Q: What is the target?

A: It is a DUF951 domain-containing protein from a Chloroflexota bacterium, possibly just one domain of it. The site spans strand residues, a loop and a helical stretch, mixing hydrophobic and charged side chains.

Q: The target sequence is: MPHESRKDRRRDLPKDRPKDREVVPFEVGDTVVLRKPHPCGSSEWKVYRIGADIGLLCSGCRRRVMLERPIVQRRMKSRTPVKS

The starting nanobody is: EVQLVESGGGLVQAGDSLRLSCTASGRTSSIYNVAWFRQAPGKEREFVSVIRLRSGFTDYADSVRGRFSISADSAKNTVYLQMNSLKPEDTAVYYCAVGLSDLLYDGPGPSEYDHWGQGTQVTVSS

Numbering is sequential along each chain, not by an antibody scheme. How are mutants judged?

A: Each is compared with the parent, the best design so far. All structures and outcomes are computed, with no experimental confirmation.

Q: In the binder's CDR3, Asp102 lies against target Leu67 and Ile71 and salt-bridges to Arg75. What does Asp102Gly do?

A: It comes out far behind in the prediction, with no reliable pose. Glycine probably leaves that anchor unreplaced.

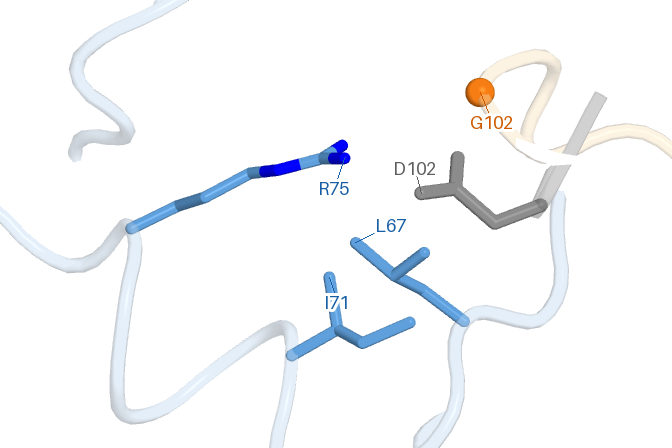
Asp102Gly overlaid on the parent's pose near Leu67, Ile71 and Arg75, with the old side chain gray, the new orange and target residues blue. These views use one predicted model apiece and draw its polar contacts as dashes; a bond that most other predictions lack is treated as absent in the text.

Q: What about Gly107Glu with Glu112Asp? Binder Gly107 has no steady contact, while Glu112 salt-bridges to target Arg63.

A: The calculation strongly favors this mutant, which becomes the parent. Asp112 keeps the bridge and Glu107 grazes Arg63, although CDR2 loses some contacts with target Asp53 and Met66. Extra negative charge near the arginine may help, but neither substitution is isolated.

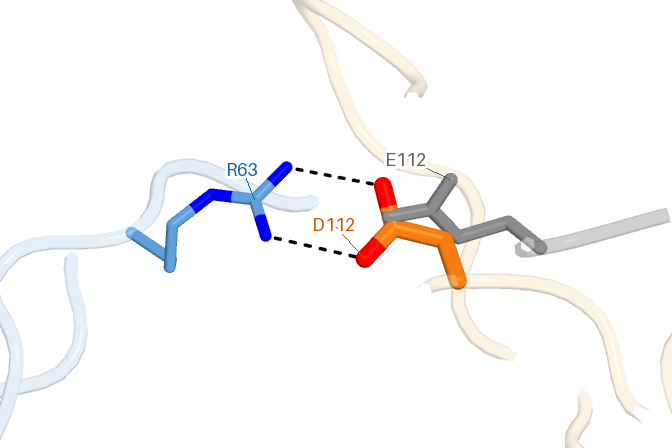
Glu112Asp beside target Arg63.

Q: Binder Ser55 in CDR2 brushes target Glu68, and Leu103 rests on Val65 and Leu67. How do Ser55Met and Leu103Phe fare?

A: The pair is inferior by the score. Met55 packs against Glu68, and Phe103 also reaches target Leu34 and Trp45. These added contacts do not explain the setback.

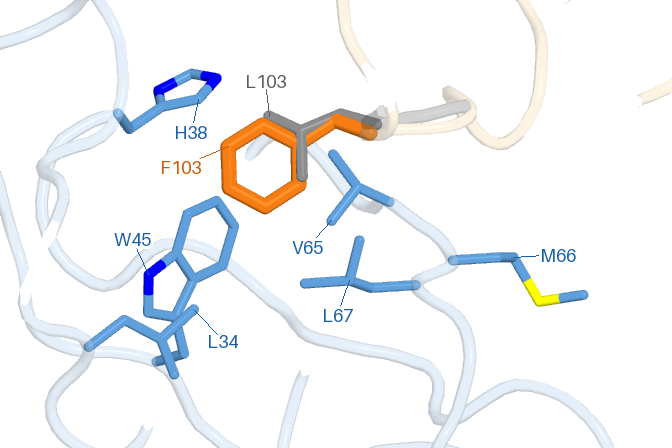
Leu103Phe among target Leu34, Trp45, Val65 and Leu67.

Q: Binder Arg52 salt-bridges to target Asp53 and Glu68, and Leu104 pairs backbones with Met66. Tyr105 hydrogen-bonds to His38 and lies on Arg63 and Val65. What of Arg52Asn, Leu104Ile and Tyr105Leu?

A: They are heavily disfavored, and the pose becomes uncertain. Losing both the charge and the aromatic ring is a plausible cause.

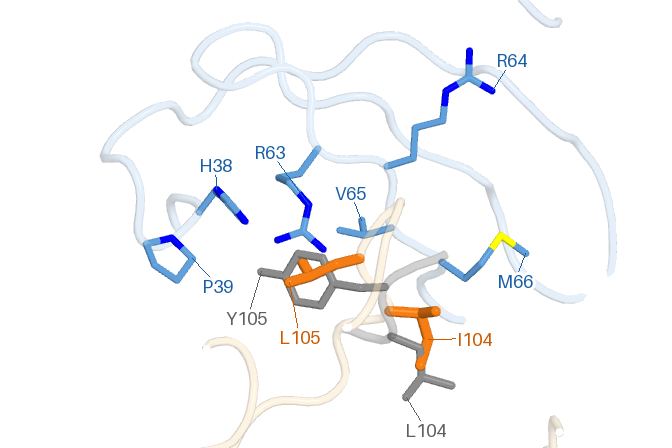
Tyr105Leu and Leu104Ile on the parent's pose, near target His38, Arg63, Val65 and Met66.

Q: And Arg52Asn and Leu104Ile with Tyr105Glu, replacing those same residues?

A: This mutant also falls far behind, without a dependable pose. Glutamate might suit nearby Arg63, but it does not rescue the combination.

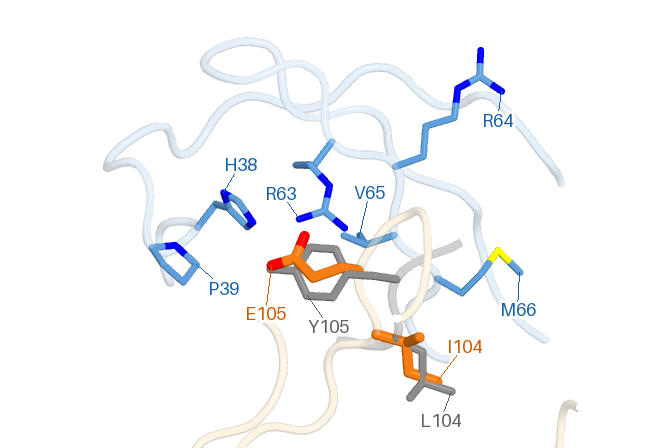
Tyr105Glu and Leu104Ile on the parent's pose, near target His38, Arg63, Val65 and Met66.

Q: Binder Leu103 touches target Val65 and Leu67, and Asp112 pairs with Arg63. What happens with Leu103Phe and Asp112Glu?

A: The result is much inferior by the score. Phe103 adds target His38 and Trp45 and Glu112 keeps the bridge, but binder Arg52 loses its bridge to Glu68. The larger ring may shift the binder, though the longer acid could share the blame.

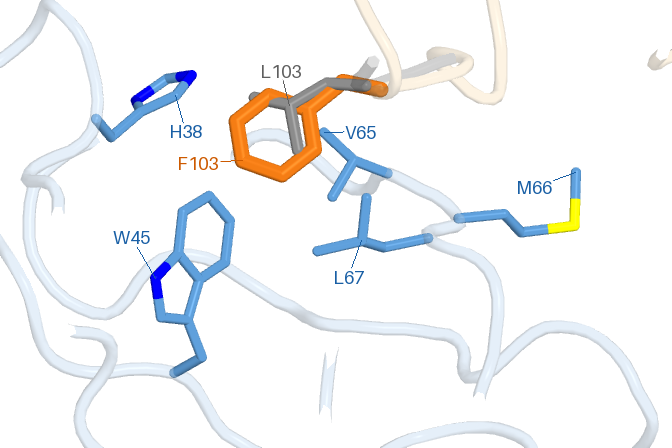
Leu103Phe among target His38, Trp45, Val65 and Leu67.

Q: Binder Tyr32 in CDR1 has no stable contact. Arg52 bridges to target Asp53 and Glu68, while Arg54 bridges to Glu68 and touches Ile71. How about Tyr32Asp, Arg52Met and Arg54Tyr?

A: The calculation strongly disfavors them and finds no convincing pose. Likely the target's acidic patch misses both positive partners.

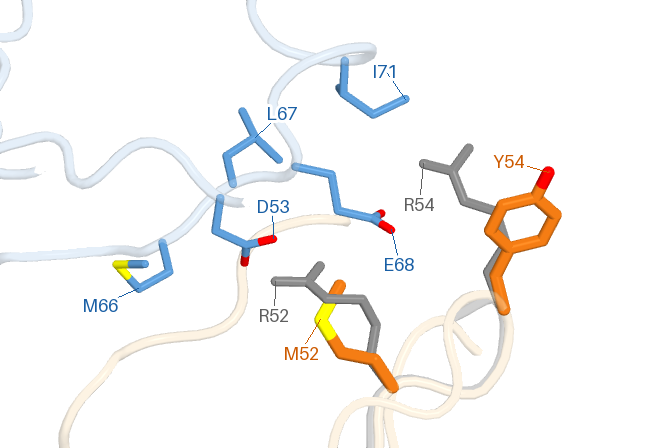
Arg52Met and Arg54Tyr on the parent's pose, near target Asp53, Glu68 and Ile71.

Q: What does Tyr105Leu do alone, where the tyrosine meets target His38, Arg63 and Val65?

A: It comes out far behind, and the pose is unreliable. Leucine offers neither a hydrogen-bonding group nor a flat ring, so hydrophobicity alone seems insufficient.

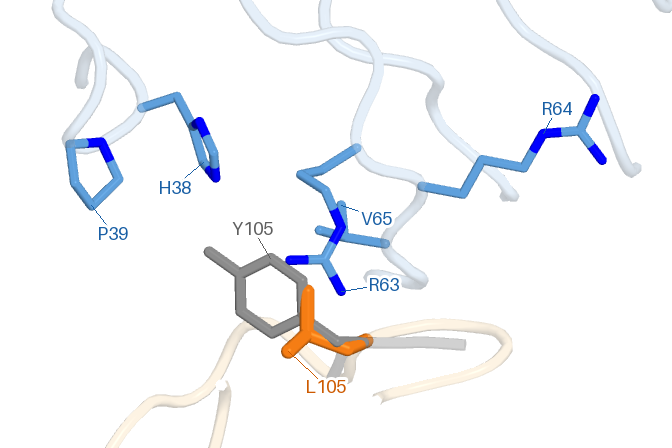
Tyr105Leu near target His38, Arg63 and Val65.

Q: And Tyr32Glu, at a binder position with no steady contact?

A: It comes out ahead and becomes the parent. Glu32 makes no steady contact either, so any explanation is tentative, perhaps distant attraction to target Arg75.

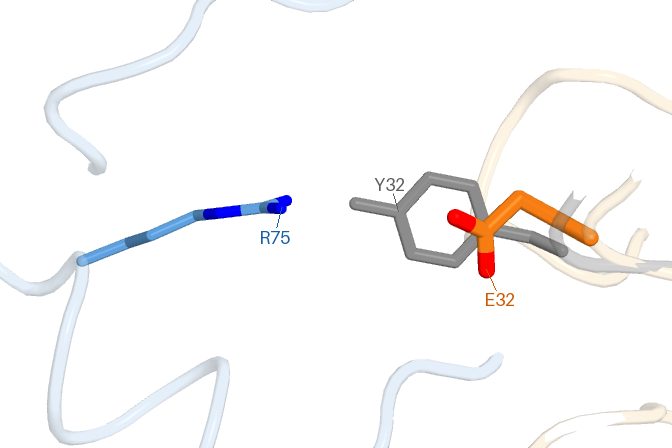
Tyr32Glu with target Arg75.

Q: Binder Ser55 skims target Glu68, Leu103 covers Val65 and Leu67, and Tyr105 meets His38, Arg63 and Val65. What follows from Ser55Thr, Leu103Ile and Tyr105Arg?

A: The mutant is far inferior by the score, with no trustworthy pose. Arg105 might repel target Arg63, though the other substitutions may contribute.

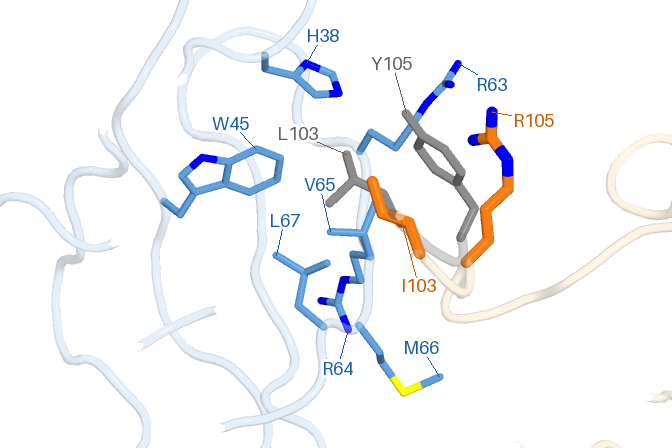
Tyr105Arg and Leu103Ile near target His38, Arg63, Val65 and Leu67.

Q: Binder Glu32 and Gly109 lack steady contacts, while Asp102 touches target Leu67 and bridges to Arg75. What about Glu32Tyr, Asp102Gly and Gly109Tyr?

A: The calculation favors this mutant, and all three substitutions carry forward. The restored Tyr32 now lies on target Ile71 and hydrogen-bonds to Arg75, Tyr109 rests against Arg63, and Gly102 grazes Met66 and Leu67. Binder Ser101 gains a backbone hydrogen bond to Arg75, and Asp106 bonds to target Tyr48. These contacts may compensate for the aspartate, whose removal alone was costly in the starting design.

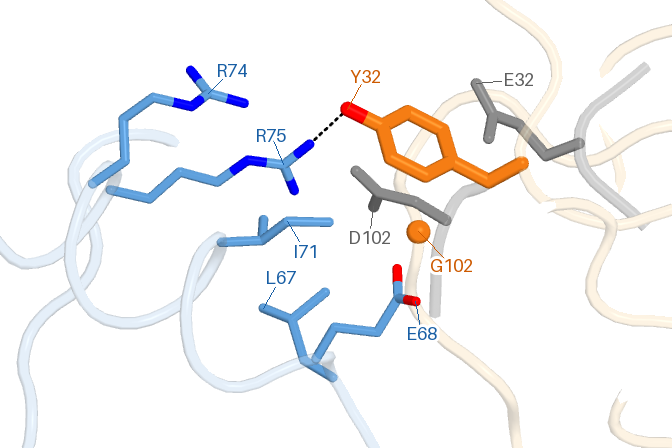
Asp102Gly and Glu32Tyr near target Leu67, Ile71 and Arg75.

Q: Binder Arg52 now bonds to target Met66's backbone as well as Asp53 and Glu68. Tyr105 bonds to His38, and both it and Tyr109 lie on Arg63. How do Arg52Leu, Tyr105Phe and Tyr109Ser fare?

A: They fall far behind, leaving the pose in doubt. Several polar and packing interactions are removed together, so the value of Tyr105's hydroxyl alone remains unclear.

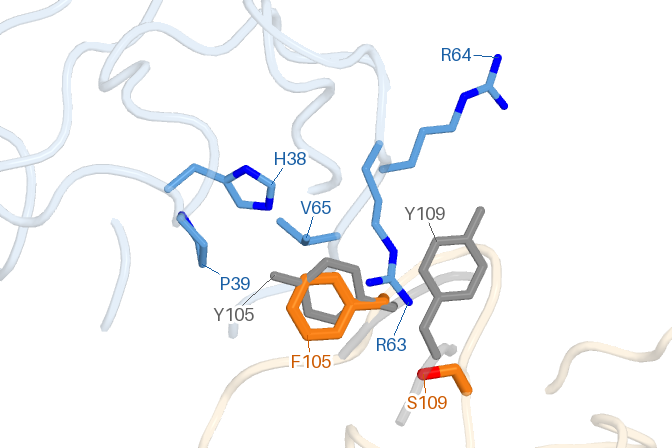
Tyr105Phe and Tyr109Ser near target His38, Arg63 and Val65.

Q: Binder Ser101 makes a backbone bond to target Arg75, Gly102 skims Met66 and Leu67, and Leu103 sits on Trp45, Val65 and Leu67. What of Ser101Thr, Gly102Tyr and Leu103Arg?

A: This set is heavily disfavored, and no clear pose emerges. Arginine probably suits the hydrophobic patch poorly, and Tyr102 may crowd the interface.

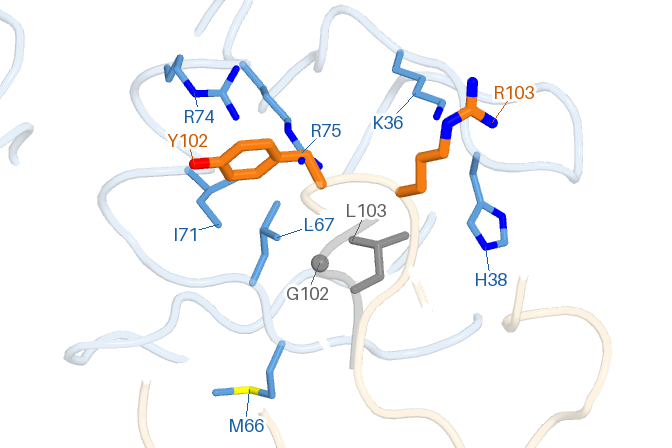
Leu103Arg and Gly102Tyr on the parent's pose, near target Met66, Leu67, Ile71 and Arg75.

Q: What does Arg52Val do alone, where the arginine holds target Asp53, Glu68 and the Met66 backbone?

A: By the score it is far inferior. Val52 only brushes Met66. Binder Tyr32 trades Ile71 and Arg75 for Glu68, and Asp106 loses Tyr48. The long, positive side chain appears to position the wider interface.

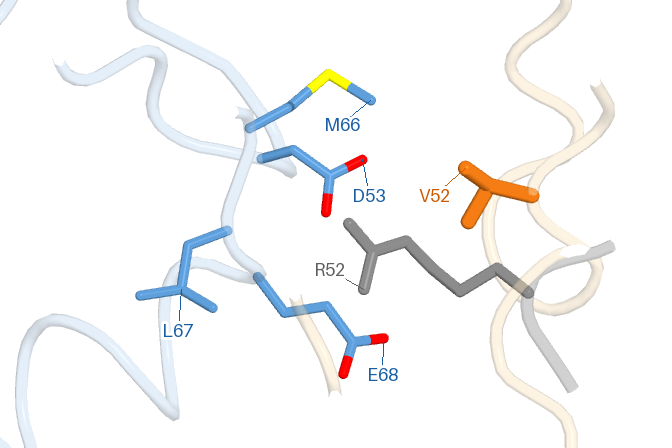
Arg52Val near target Asp53, Met66 and Glu68.

Q: And Leu103Ser, where the leucine contacts target Trp45, Val65 and Leu67?

A: The prediction puts it far behind. Ser103 makes only glancing contact with Val65, Met66 and Leu67, and is probably too small and polar to cover the patch.

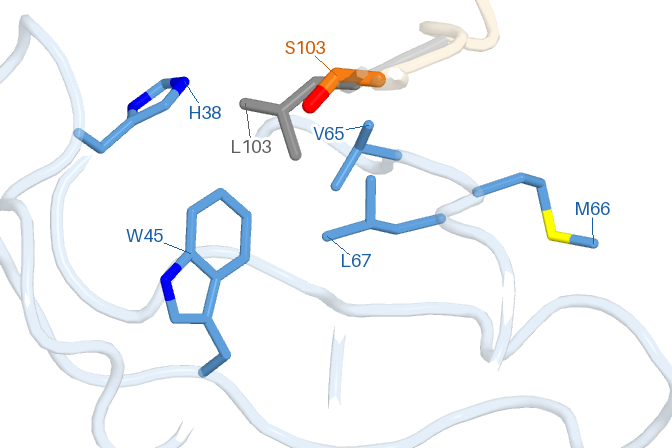
Leu103Ser near target Trp45, Val65 and Leu67.

Q: Binder Arg52 pairs with target Asp53 and Glu68, Tyr105 meets His38, Arg63 and Val65, and Glu107 makes a backbone bond to Arg63. How about Arg52Leu, Tyr105Arg and Glu107Asp?

A: The calculation strongly disfavors the mutant, with no settled pose. Replacing Arg52 and Tyr105 likely suffices, so little can be said about Asp107.

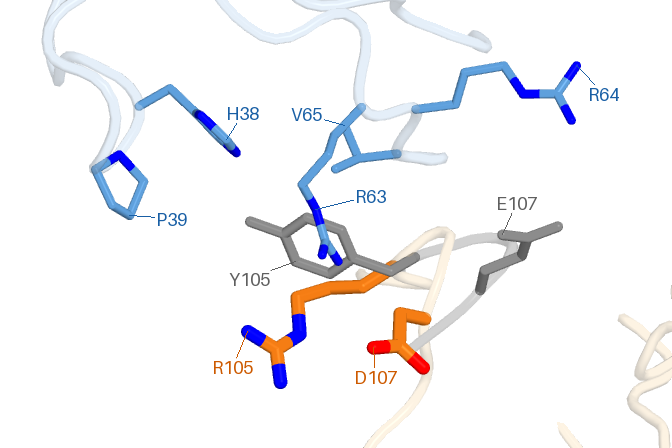
Tyr105Arg and Glu107Asp near target His38, Arg63 and Val65.

Q: What about Tyr105Gln, where the tyrosine bonds to target His38 and packs against it, Arg63 and Val65?

A: It comes out behind, though less severely than leucine did. Gln105 retains only Arg63, while binder Arg54 loses Glu68 and approaches the like-charged target Arg74. Glutamine apparently cannot match the ring's reach.

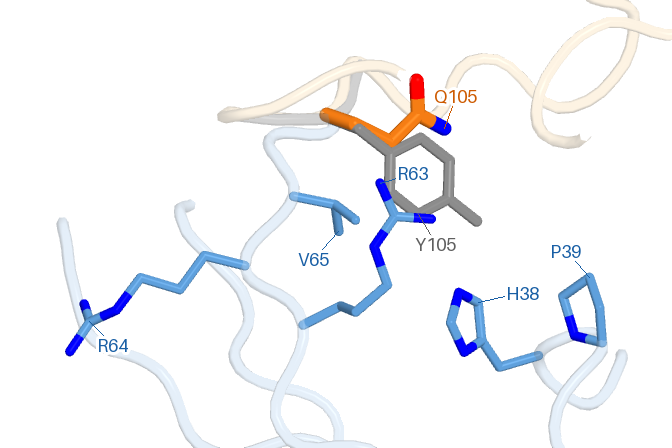
Tyr105Gln near target His38, Arg63 and Val65.

Q: Which design is best overall?

A: The one carrying Asp102Gly, Gly107Glu, Gly109Tyr and Glu112Asp. It is far ahead of the start in the prediction, with a confidently modelled interface.

Its sequence is: EVQLVESGGGLVQAGDSLRLSCTASGRTSSIYNVAWFRQAPGKEREFVSVIRLRSGFTDYADSVRGRFSISADSAKNTVYLQMNSLKPEDTAVYYCAVGLSGLLYDEPYPSDYDHWGQGTQVTVSS

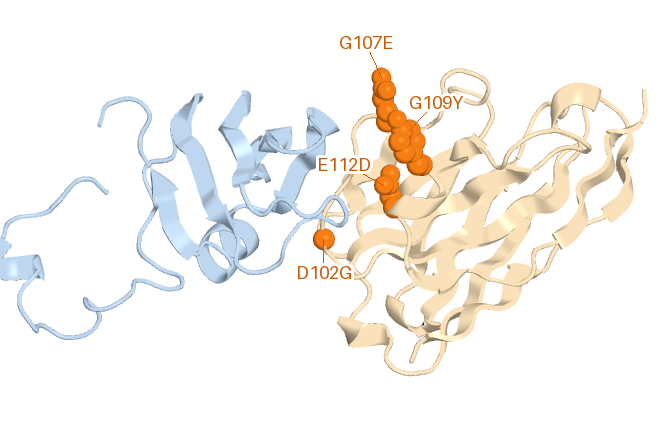
The final complex, with the target pale blue, the binder pale orange and side chains that differ from the start as orange spheres.

Q: What does this target want from a binder?

A: The predictions favor three anchors, each supported by single substitutions: Arg52 against target Asp53 and Glu68, a medium-sized hydrophobic Leu103 on Trp45, Val65 and Leu67, and Tyr105 beside His38, Arg63 and Val65. Binder Leu104 and Asp106 pair backbones with target Met66 and Arg64, and Arg54 adds a bridge to Glu68.

Combined substitutions favor acids at binder 107 and 112 and tyrosine at 109, around target Arg63. Target Arg75 seems to need a partner, either Asp102 or Tyr32 with Ser101.

The predictions argue against an uncharged residue at 52, a small polar one at 103, and replacing Tyr105. Both mutants with Phe103 also fall behind, so more contacts need not mean stronger predicted binding.